Biochemist: The target is a protein acetyllysine N-acetyltransferase from Burkholderiaceae, or possibly one domain of it: MNDQDNIRRAADWIANADGIVIAAGAGMSVDSGLPDFRGTGGLWTSLLPAGMSERDVGSLTQGDCFVDRPVDAWRFYGRALQVCRHASPHAGYAMLRRWAQRARHGAFVFTSNVDGHFQSAGFDEDRVLECHGTINFMQCGEPCSDAIWSTGNTMGDVDVDTLDASGLPRCHACGGLARPNFLMFDDQRWIGTRTSRQWTRMQDWLGTVARPVVIEAGAGTAVPSVRMFAESVRGPLIRINLDAGDVTVDGVGVGIRGRALAVLSAIDEAMRANRRHARISALM

The starting design is an 86-residue minibinder: MLRFSDILQILFKIYYYLKNGDKESAIDLVEELAEKMKESENGPLKELVDAIYFVADSIKDGSYSLEYLADVIQDIIFYVMAMQPY

Computed backbone of the complex, before any changes:
Amino acid sequence: MNDQDNIRRAADWIANADGIVIAAGAGMSVDSGLPDFRGTGGLWTSLLPAGMSERDVGSLTQGDCFVDRPVDAWRFYGRALQVCRHASPHAGYAMLRRWAQRARHGAFVFTSNVDGHFQSAGFDEDRVLECHGTINFMQCGEPCSDAIWSTGNTMGDVDVDTLDASGLPRCHACGGLARPNFLMFDDQRWIGTRTSRQWTRMQDWLGTVARPVVIEAGAGTAVPSVRMFAESVRGPLIRINLDAGDVTVDGVGVGIRGRALAVLSAIDEAMRANRRHARISALM
Amino acid sequence: MLRFSDILQILFKIYYYLKNGDKESAIDLVEELAEKMKESENGPLKELVDAIYFVADSIKDGSYSLEYLADVIQDIIFYVMAMQPY
């Protein structure tokens, strides 16, 4: 079975679904120029602030980094925040949104990405589950409370290479340091209540869907949350990833090798071609 | 041989069944998870065994609402997701 057959099968499943589950990992955002903040090395080492090296990356992805190295953590994540704001979601997000608009029950996103790009691309915030939280919300670094607030314009004009202790974001309730509301490795300080509400909304929505299709894009094996969620949902699984070993589907579904934007574009063209055929046939 | 990925998949299903009021499917999976975790040599995962038994017992005796137990499962999911994968 070649990739064109799998693309046609994917297009048919998407067209027949009454609800679309979108399971997105870091590979979904790579075509927008965004790094994997929880991955092992790679693109985000090129975004390191001055004076940092690859060696710092391990300690800056651990949950205590805002306690142990608050200035370095905010230099790093302040840069990450600026990069996420500057980048635009690639066209694959718009394709997914258009497919969602045609499905009876729309779509719901499950993502490990913290960039907020599904929302930036026009997905309803009530239809996005950010299983690791987001860089676009903040919490107290301790925390002193369960409060979660929008990052807003934090670090907007800051030169993070010159950031010092006096420039660090603060919790307005206790005066202590603030941190982004996303889940890091070994993180016992993350406030999960916003994500819990997103999870409730997804489960309520999923209960209304009779014929789901799951589109998994760019979900790595090193941080398996997205892959395991996609496999836990009933329905055909369309798995999009770079390597042959990463696109194996054990149940009903297909794997398609390629970058997320390229594969989504090929599926979109197949769906558009099907509609042109149907329109022509109806005129005859 | 129990991996974090295997545990996450089972936990996601347990959460789904609890949220949908499906006690029978939830009990089956919670008991399956408890058996797999007993066999684990992973220290952090062993710390969760008491919480898993709490959920199993609570479903069976009706001492807590399924929504509360889903919240307990959600906390376990967050804890497991924070562990470094191997």

Where do they meet?

Structural biologist: Every structure and outcome here is a computational prediction, and none comes from an assay. The binder's first and fourth helices cover a helical patch of the target that includes Trp199, Gln203, Met228 and Phe229. The end of the fourth helix reaches a target loop running from Leu183 to Asp187.

Biochemist: What does Gln9Tyr do, in the binder's first helix?

Structural biologist: It brings a large predicted loss. Gln9 rests against the target's Met228, whereas the tyrosine design has no reliable placement on the target. A rigid aromatic ring may fit poorly here.

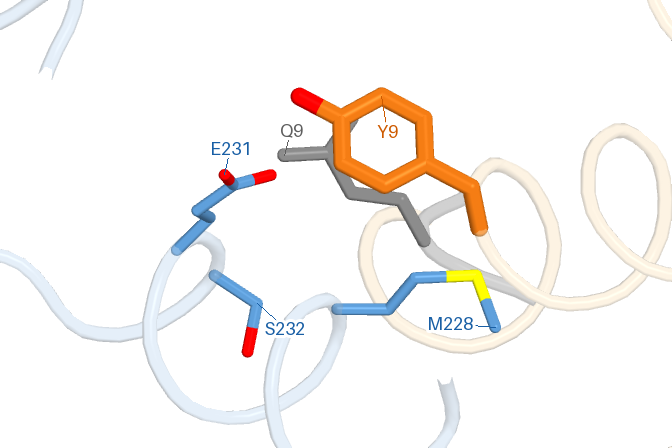
Gln9Tyr near the target's Met228, Glu231 and Ser232, with the old side chain gray, the new one orange and target residues blue. Here and below, any dashes link polar atoms that lie close in one sampled model; the text follows the consensus of the predictions, so the two can differ.

Biochemist: And Gln9Arg?

Structural biologist: The modelled interface improves. Arginine keeps the Met228 contact, reaches the target's Ser232 and forms a salt bridge with its Glu231. A flexible chain with a positive tip seems suited to a hydrophobic residue beside an acidic one. This becomes the parent, the best design so far, on which further mutations build.

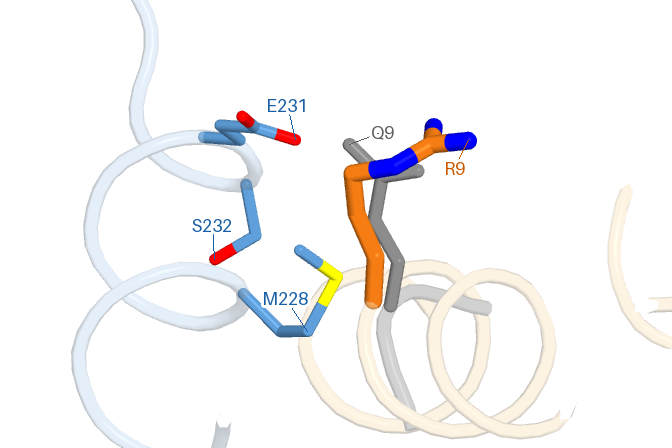
Gln9Arg with the target's Met228, Glu231 and Ser232.

Biochemist: What about Leu8Asn, Phe12Trp and Tyr15Ser together?

Structural biologist: That design scores far below the parent and has no dependable pose. In the parent, Leu8 touches the target's Met228, Phe12 sits among Trp199, Met228 and Phe229, and Tyr15 meets Trp199 and Gln203. Making two of these polar and smaller while enlarging the third probably disrupts hydrophobic packing, though no single mutation can be blamed.

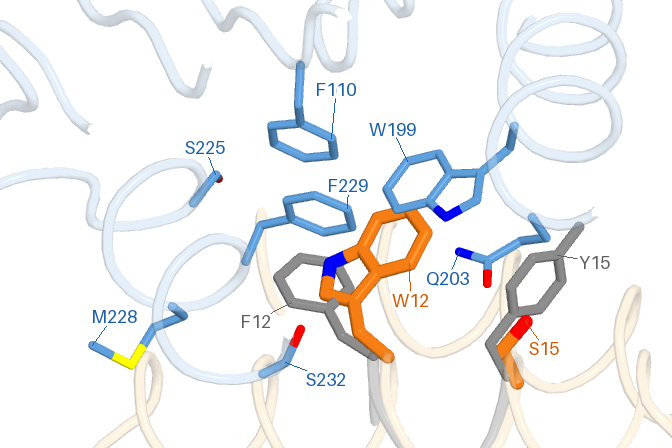
Phe12Trp and Tyr15Ser overlaid on the parent's pose, near the target's Trp199, Gln203, Met228 and Phe229.

Biochemist: How does Met81Gln fare, in the fourth helix?

Structural biologist: The modelled interface deteriorates sharply, and the binder sits differently. Met81 nestles against the target's Cys131, His132 and Leu183. Glutamine keeps only Leu183 and hydrogen-bonds to the backbone of Met184 and Asp186. Those bonds apparently cannot replace methionine's nonpolar fit.

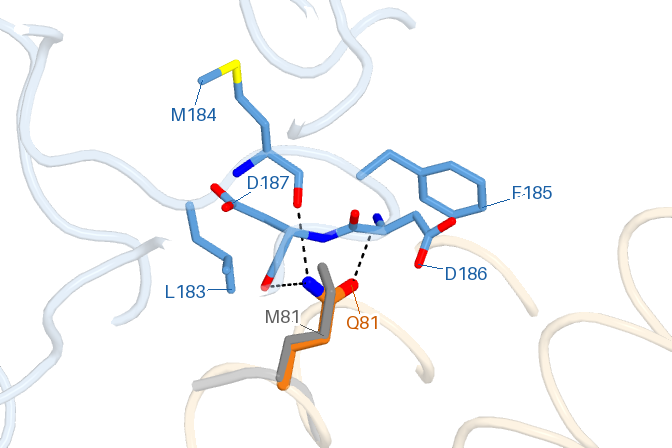
Met81Gln, with the parent overlaid on this design's pose, beside target residues Leu183 to Asp187.

Biochemist: And Tyr86Trp, at the binder's C-terminus?

Structural biologist: A predicted loss, although neither residue has a consistent target contact. Elsewhere, the binder's Gln74 gains a hydrogen bond to Ser196, while its Arg9 leaves Ser232 and its Tyr16 leaves Gln203 and Leu206. The contacts don't reveal how the terminus would cause this.

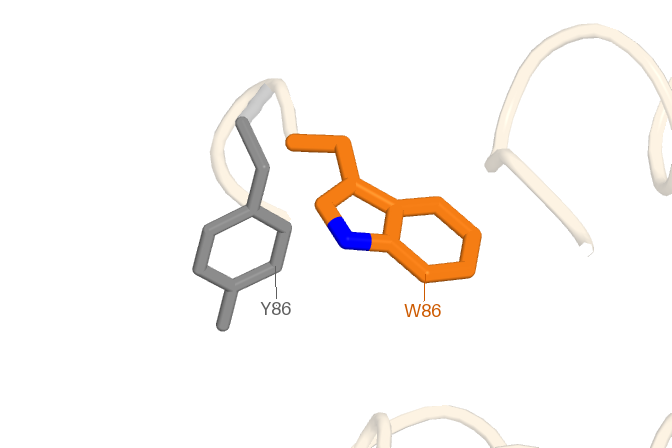
Tyr86Trp, with no target residue close enough to draw.

Biochemist: What happens with Lys19Ile and Asn20Glu in the first helix?

Structural biologist: The pair scores below the parent. Lys19 hydrogen-bonds to the target's Thr200 and lies against Gln203, while Asn20 only grazes Gln203 and Gly207. Neither replacement keeps a steady contact. Isoleucine's inability to make that hydrogen bond may matter, but the mutations aren't separated.

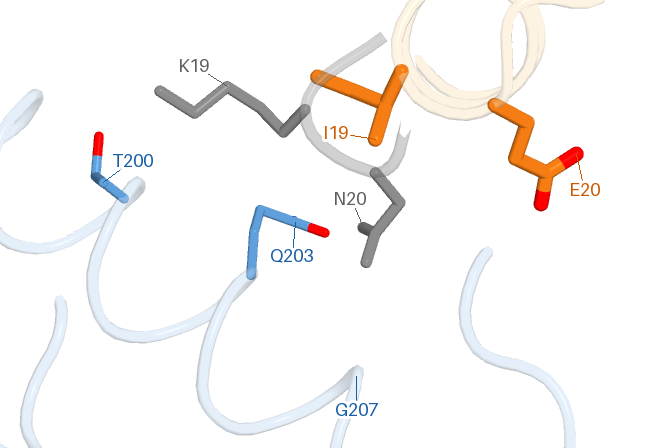
Lys19Ile and Asn20Glu near the target's Thr200, Gln203 and Gly207.

Biochemist: Take Phe4Tyr, Tyr15Ser and Tyr16Asn.

Structural biologist: The predicted loss is large. Position 4 has no steady contact either way. Ser15 hydrogen-bonds to the target's Gln203 but gives up Trp199, and Asn16 trades packing against Gln203 and Leu206 for a hydrogen bond to the Ser232 backbone. The binder's Lys19 also loses Thr200. Small polar groups seem poor substitutes for the two rings.

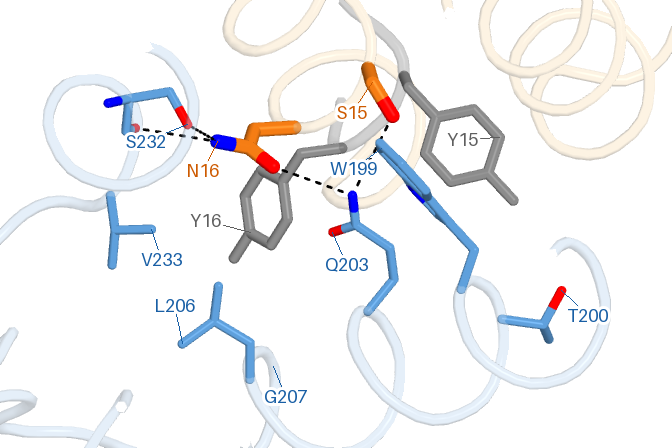
Tyr15Ser and Tyr16Asn near the target's Trp199, Gln203, Leu206 and Ser232.

Biochemist: What about Tyr15Asp alone?

Structural biologist: It scores far below the parent, and no convincing pose emerges. A short, charged side chain replaces the ring lying against the target's Trp199 and Gln203. Together with both Ser15 designs, this suggests position 15 needs a broad surface to cover the tryptophan.

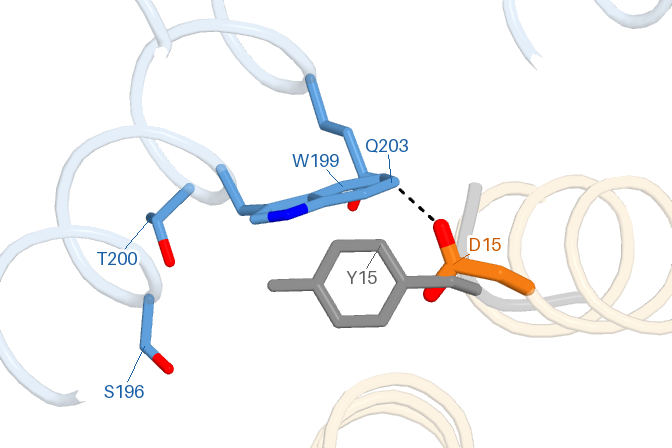
Tyr15Asp beside the target's Trp199, Thr200 and Gln203.

Biochemist: And Asn20Thr with Ala82Ile?

Structural biologist: The modelled interface deteriorates badly, leaving the binder's placement uncertain. Asn20 is peripheral, but Ala82, in the fourth helix, touches the target's Leu183 and makes a backbone-to-backbone hydrogen bond with Asp186. Branched isoleucine could crowd so close an approach, though it isn't tested alone.

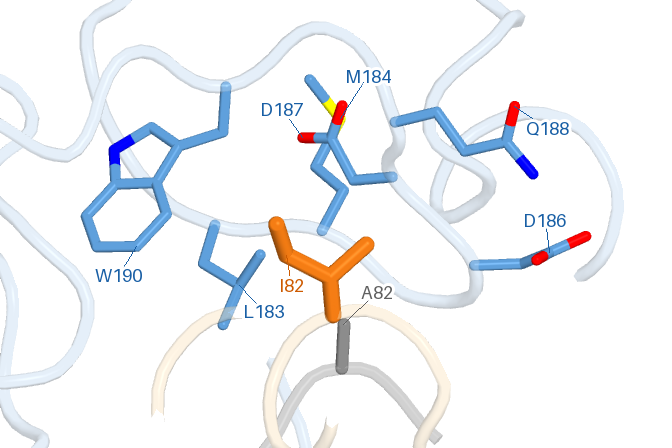
Ala82Ile near the target's Leu183, Met184, Asp186 and Asp187.

Biochemist: How about Tyr79Gln with Ala82Ser?

Structural biologist: A predicted gain, so both pass into the parent. Position 79 has no steady target contact before or after. Ser82 keeps alanine's contacts and adds hydrogen bonds to the target backbone at Met184, Asp186 and Asp187. A small hydroxyl suits a loop with available backbone groups, making serine the likelier contributor, although Gln79 could help indirectly.

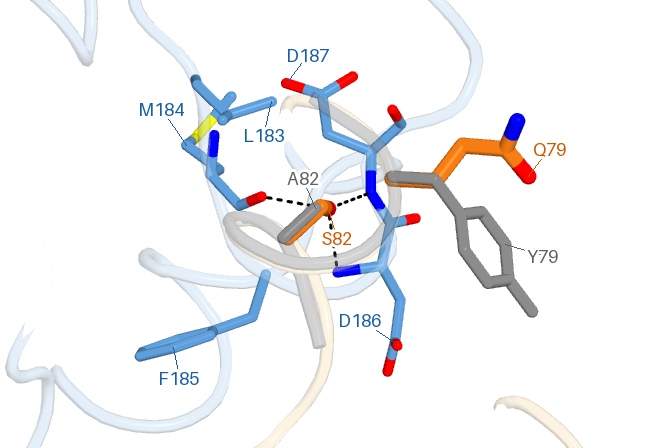
Ala82Ser and Tyr79Gln with target residues Leu183 to Asp187.

Biochemist: What comes of Tyr16Met, Pro44Lys and Tyr86Trp?

Structural biologist: This design scores above the parent and replaces it. Flexible Met16 keeps the target's Gln203 and also reaches Phe229 and Ser232. In the third helix, Lys44 forms a salt bridge with the target's Asp186, where proline had no steady contact. Either could outweigh the contacts lost between the binder's Tyr15 and Gln203 and its Ile77 and Trp199. Trp86 still has no steady partner and was unfavorable alone, so it may simply be carried along.

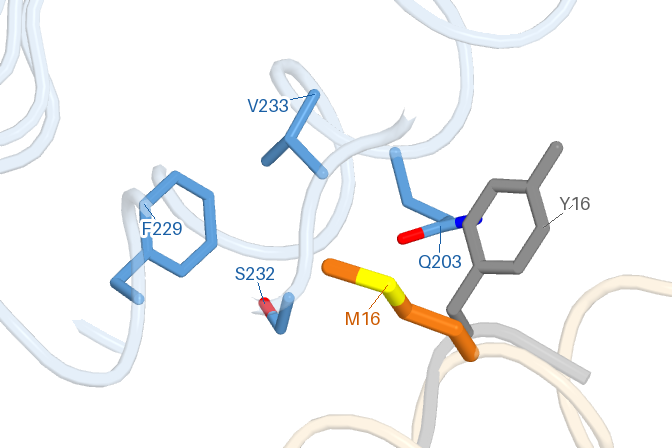
Tyr16Met among the target's Gln203, Phe229, Ser232 and Val233.

Biochemist: And Ser5Glu, early in the first helix?

Structural biologist: The modelled interface deteriorates. Both residues touch the target's Pro224 and Met228, so the local contacts offer little explanation. A charge may be unwelcome beside those nonpolar side chains, and the binder's Met16 also loses Gln203.

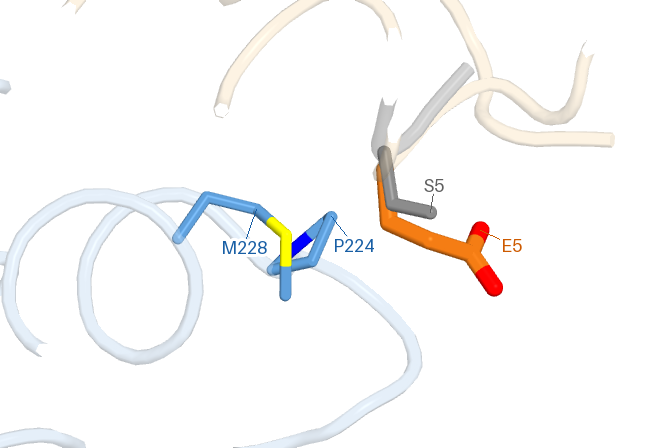
Ser5Glu beside the target's Pro224 and Met228.

Biochemist: What about Phe12Met, Lys13Arg and Gln84Asp?

Structural biologist: Together they give a large predicted loss. Met12 retains phenylalanine's partners, though perhaps less snugly. Arg13 only skims the target's Glu231 and Ser232, where lysine rested against Ser232. Asp84, in the binder's tail, keeps little of glutamine's contact with Phe185. The binder's Ser82 also loses its side-chain hydrogen bonds, possibly because the new acid is repelled by that acidic target loop.

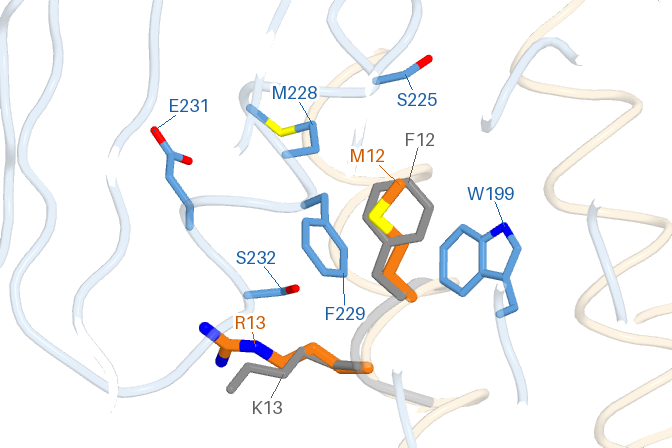
Phe12Met and Lys13Arg near the target's Trp199, Met228, Phe229, Glu231 and Ser232.

Biochemist: And Asn20Arg?

Structural biologist: The prediction is essentially unchanged, and the parent stays. Asparagine just brushes the target's Gln203, while arginine lies near the like-charged Arg234. Any repulsion seems to cost little at this edge.

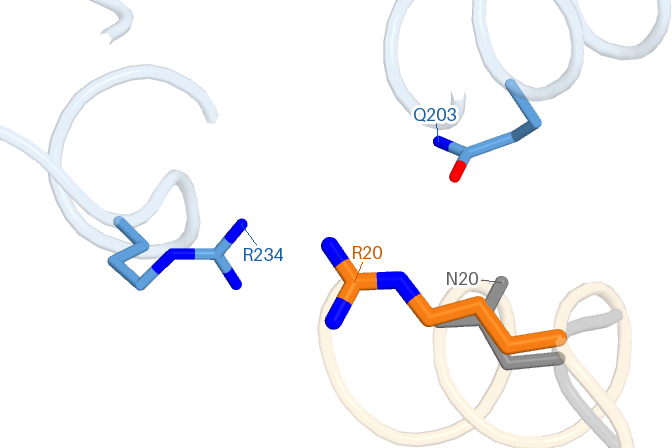
Asn20Arg near the target's Gln203 and Arg234.

Biochemist: Which design comes out best overall?

Structural biologist: The one carrying Gln9Arg, Tyr16Met, Pro44Lys, Tyr79Gln, Ala82Ser and Tyr86Trp. It scores far above the start, with a confidently predicted interface: MLRFSDILRILFKIYMYLKNGDKESAIDLVEELAEKMKESENGKLKELVDAIYFVADSIKDGSYSLEYLADVIQDIIFQVMSMQPW

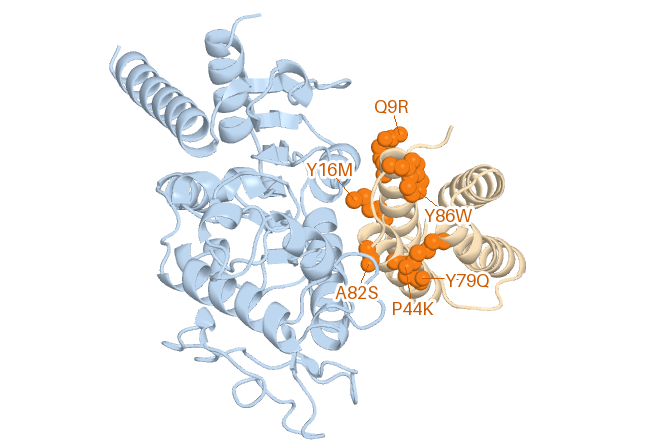
The final complex, with the target pale blue, the binder pale orange and the side chains that differ from the start as orange spheres.

Biochemist: So what does this target want from a binder?

Structural biologist: The predictions favor hydrophobic coverage of its Trp199, Met228 and Phe229, supplied by the binder's Leu8, Phe12, Tyr15, Met16 and Phe78, with nonpolar Met81 against His132 and Leu183. Single mutations support Tyr15 and Met81 most directly. Arginine is preferred at binder position 9, although the final model retains only its Met228 contact and not the Glu231 salt bridge. At the target's Asp186 loop, the predictions favor a small hydrogen-bonding residue at binder position 82 and a lysine at 44, though neither is tested alone.

They disfavor tyrosine at binder position 9, glutamate at 5, small polar or acidic residues at 15, glutamine at 81 and, less certainly, bulk at 82 or losing Lys19. New hydrogen bonds appear most useful when the existing packing survives.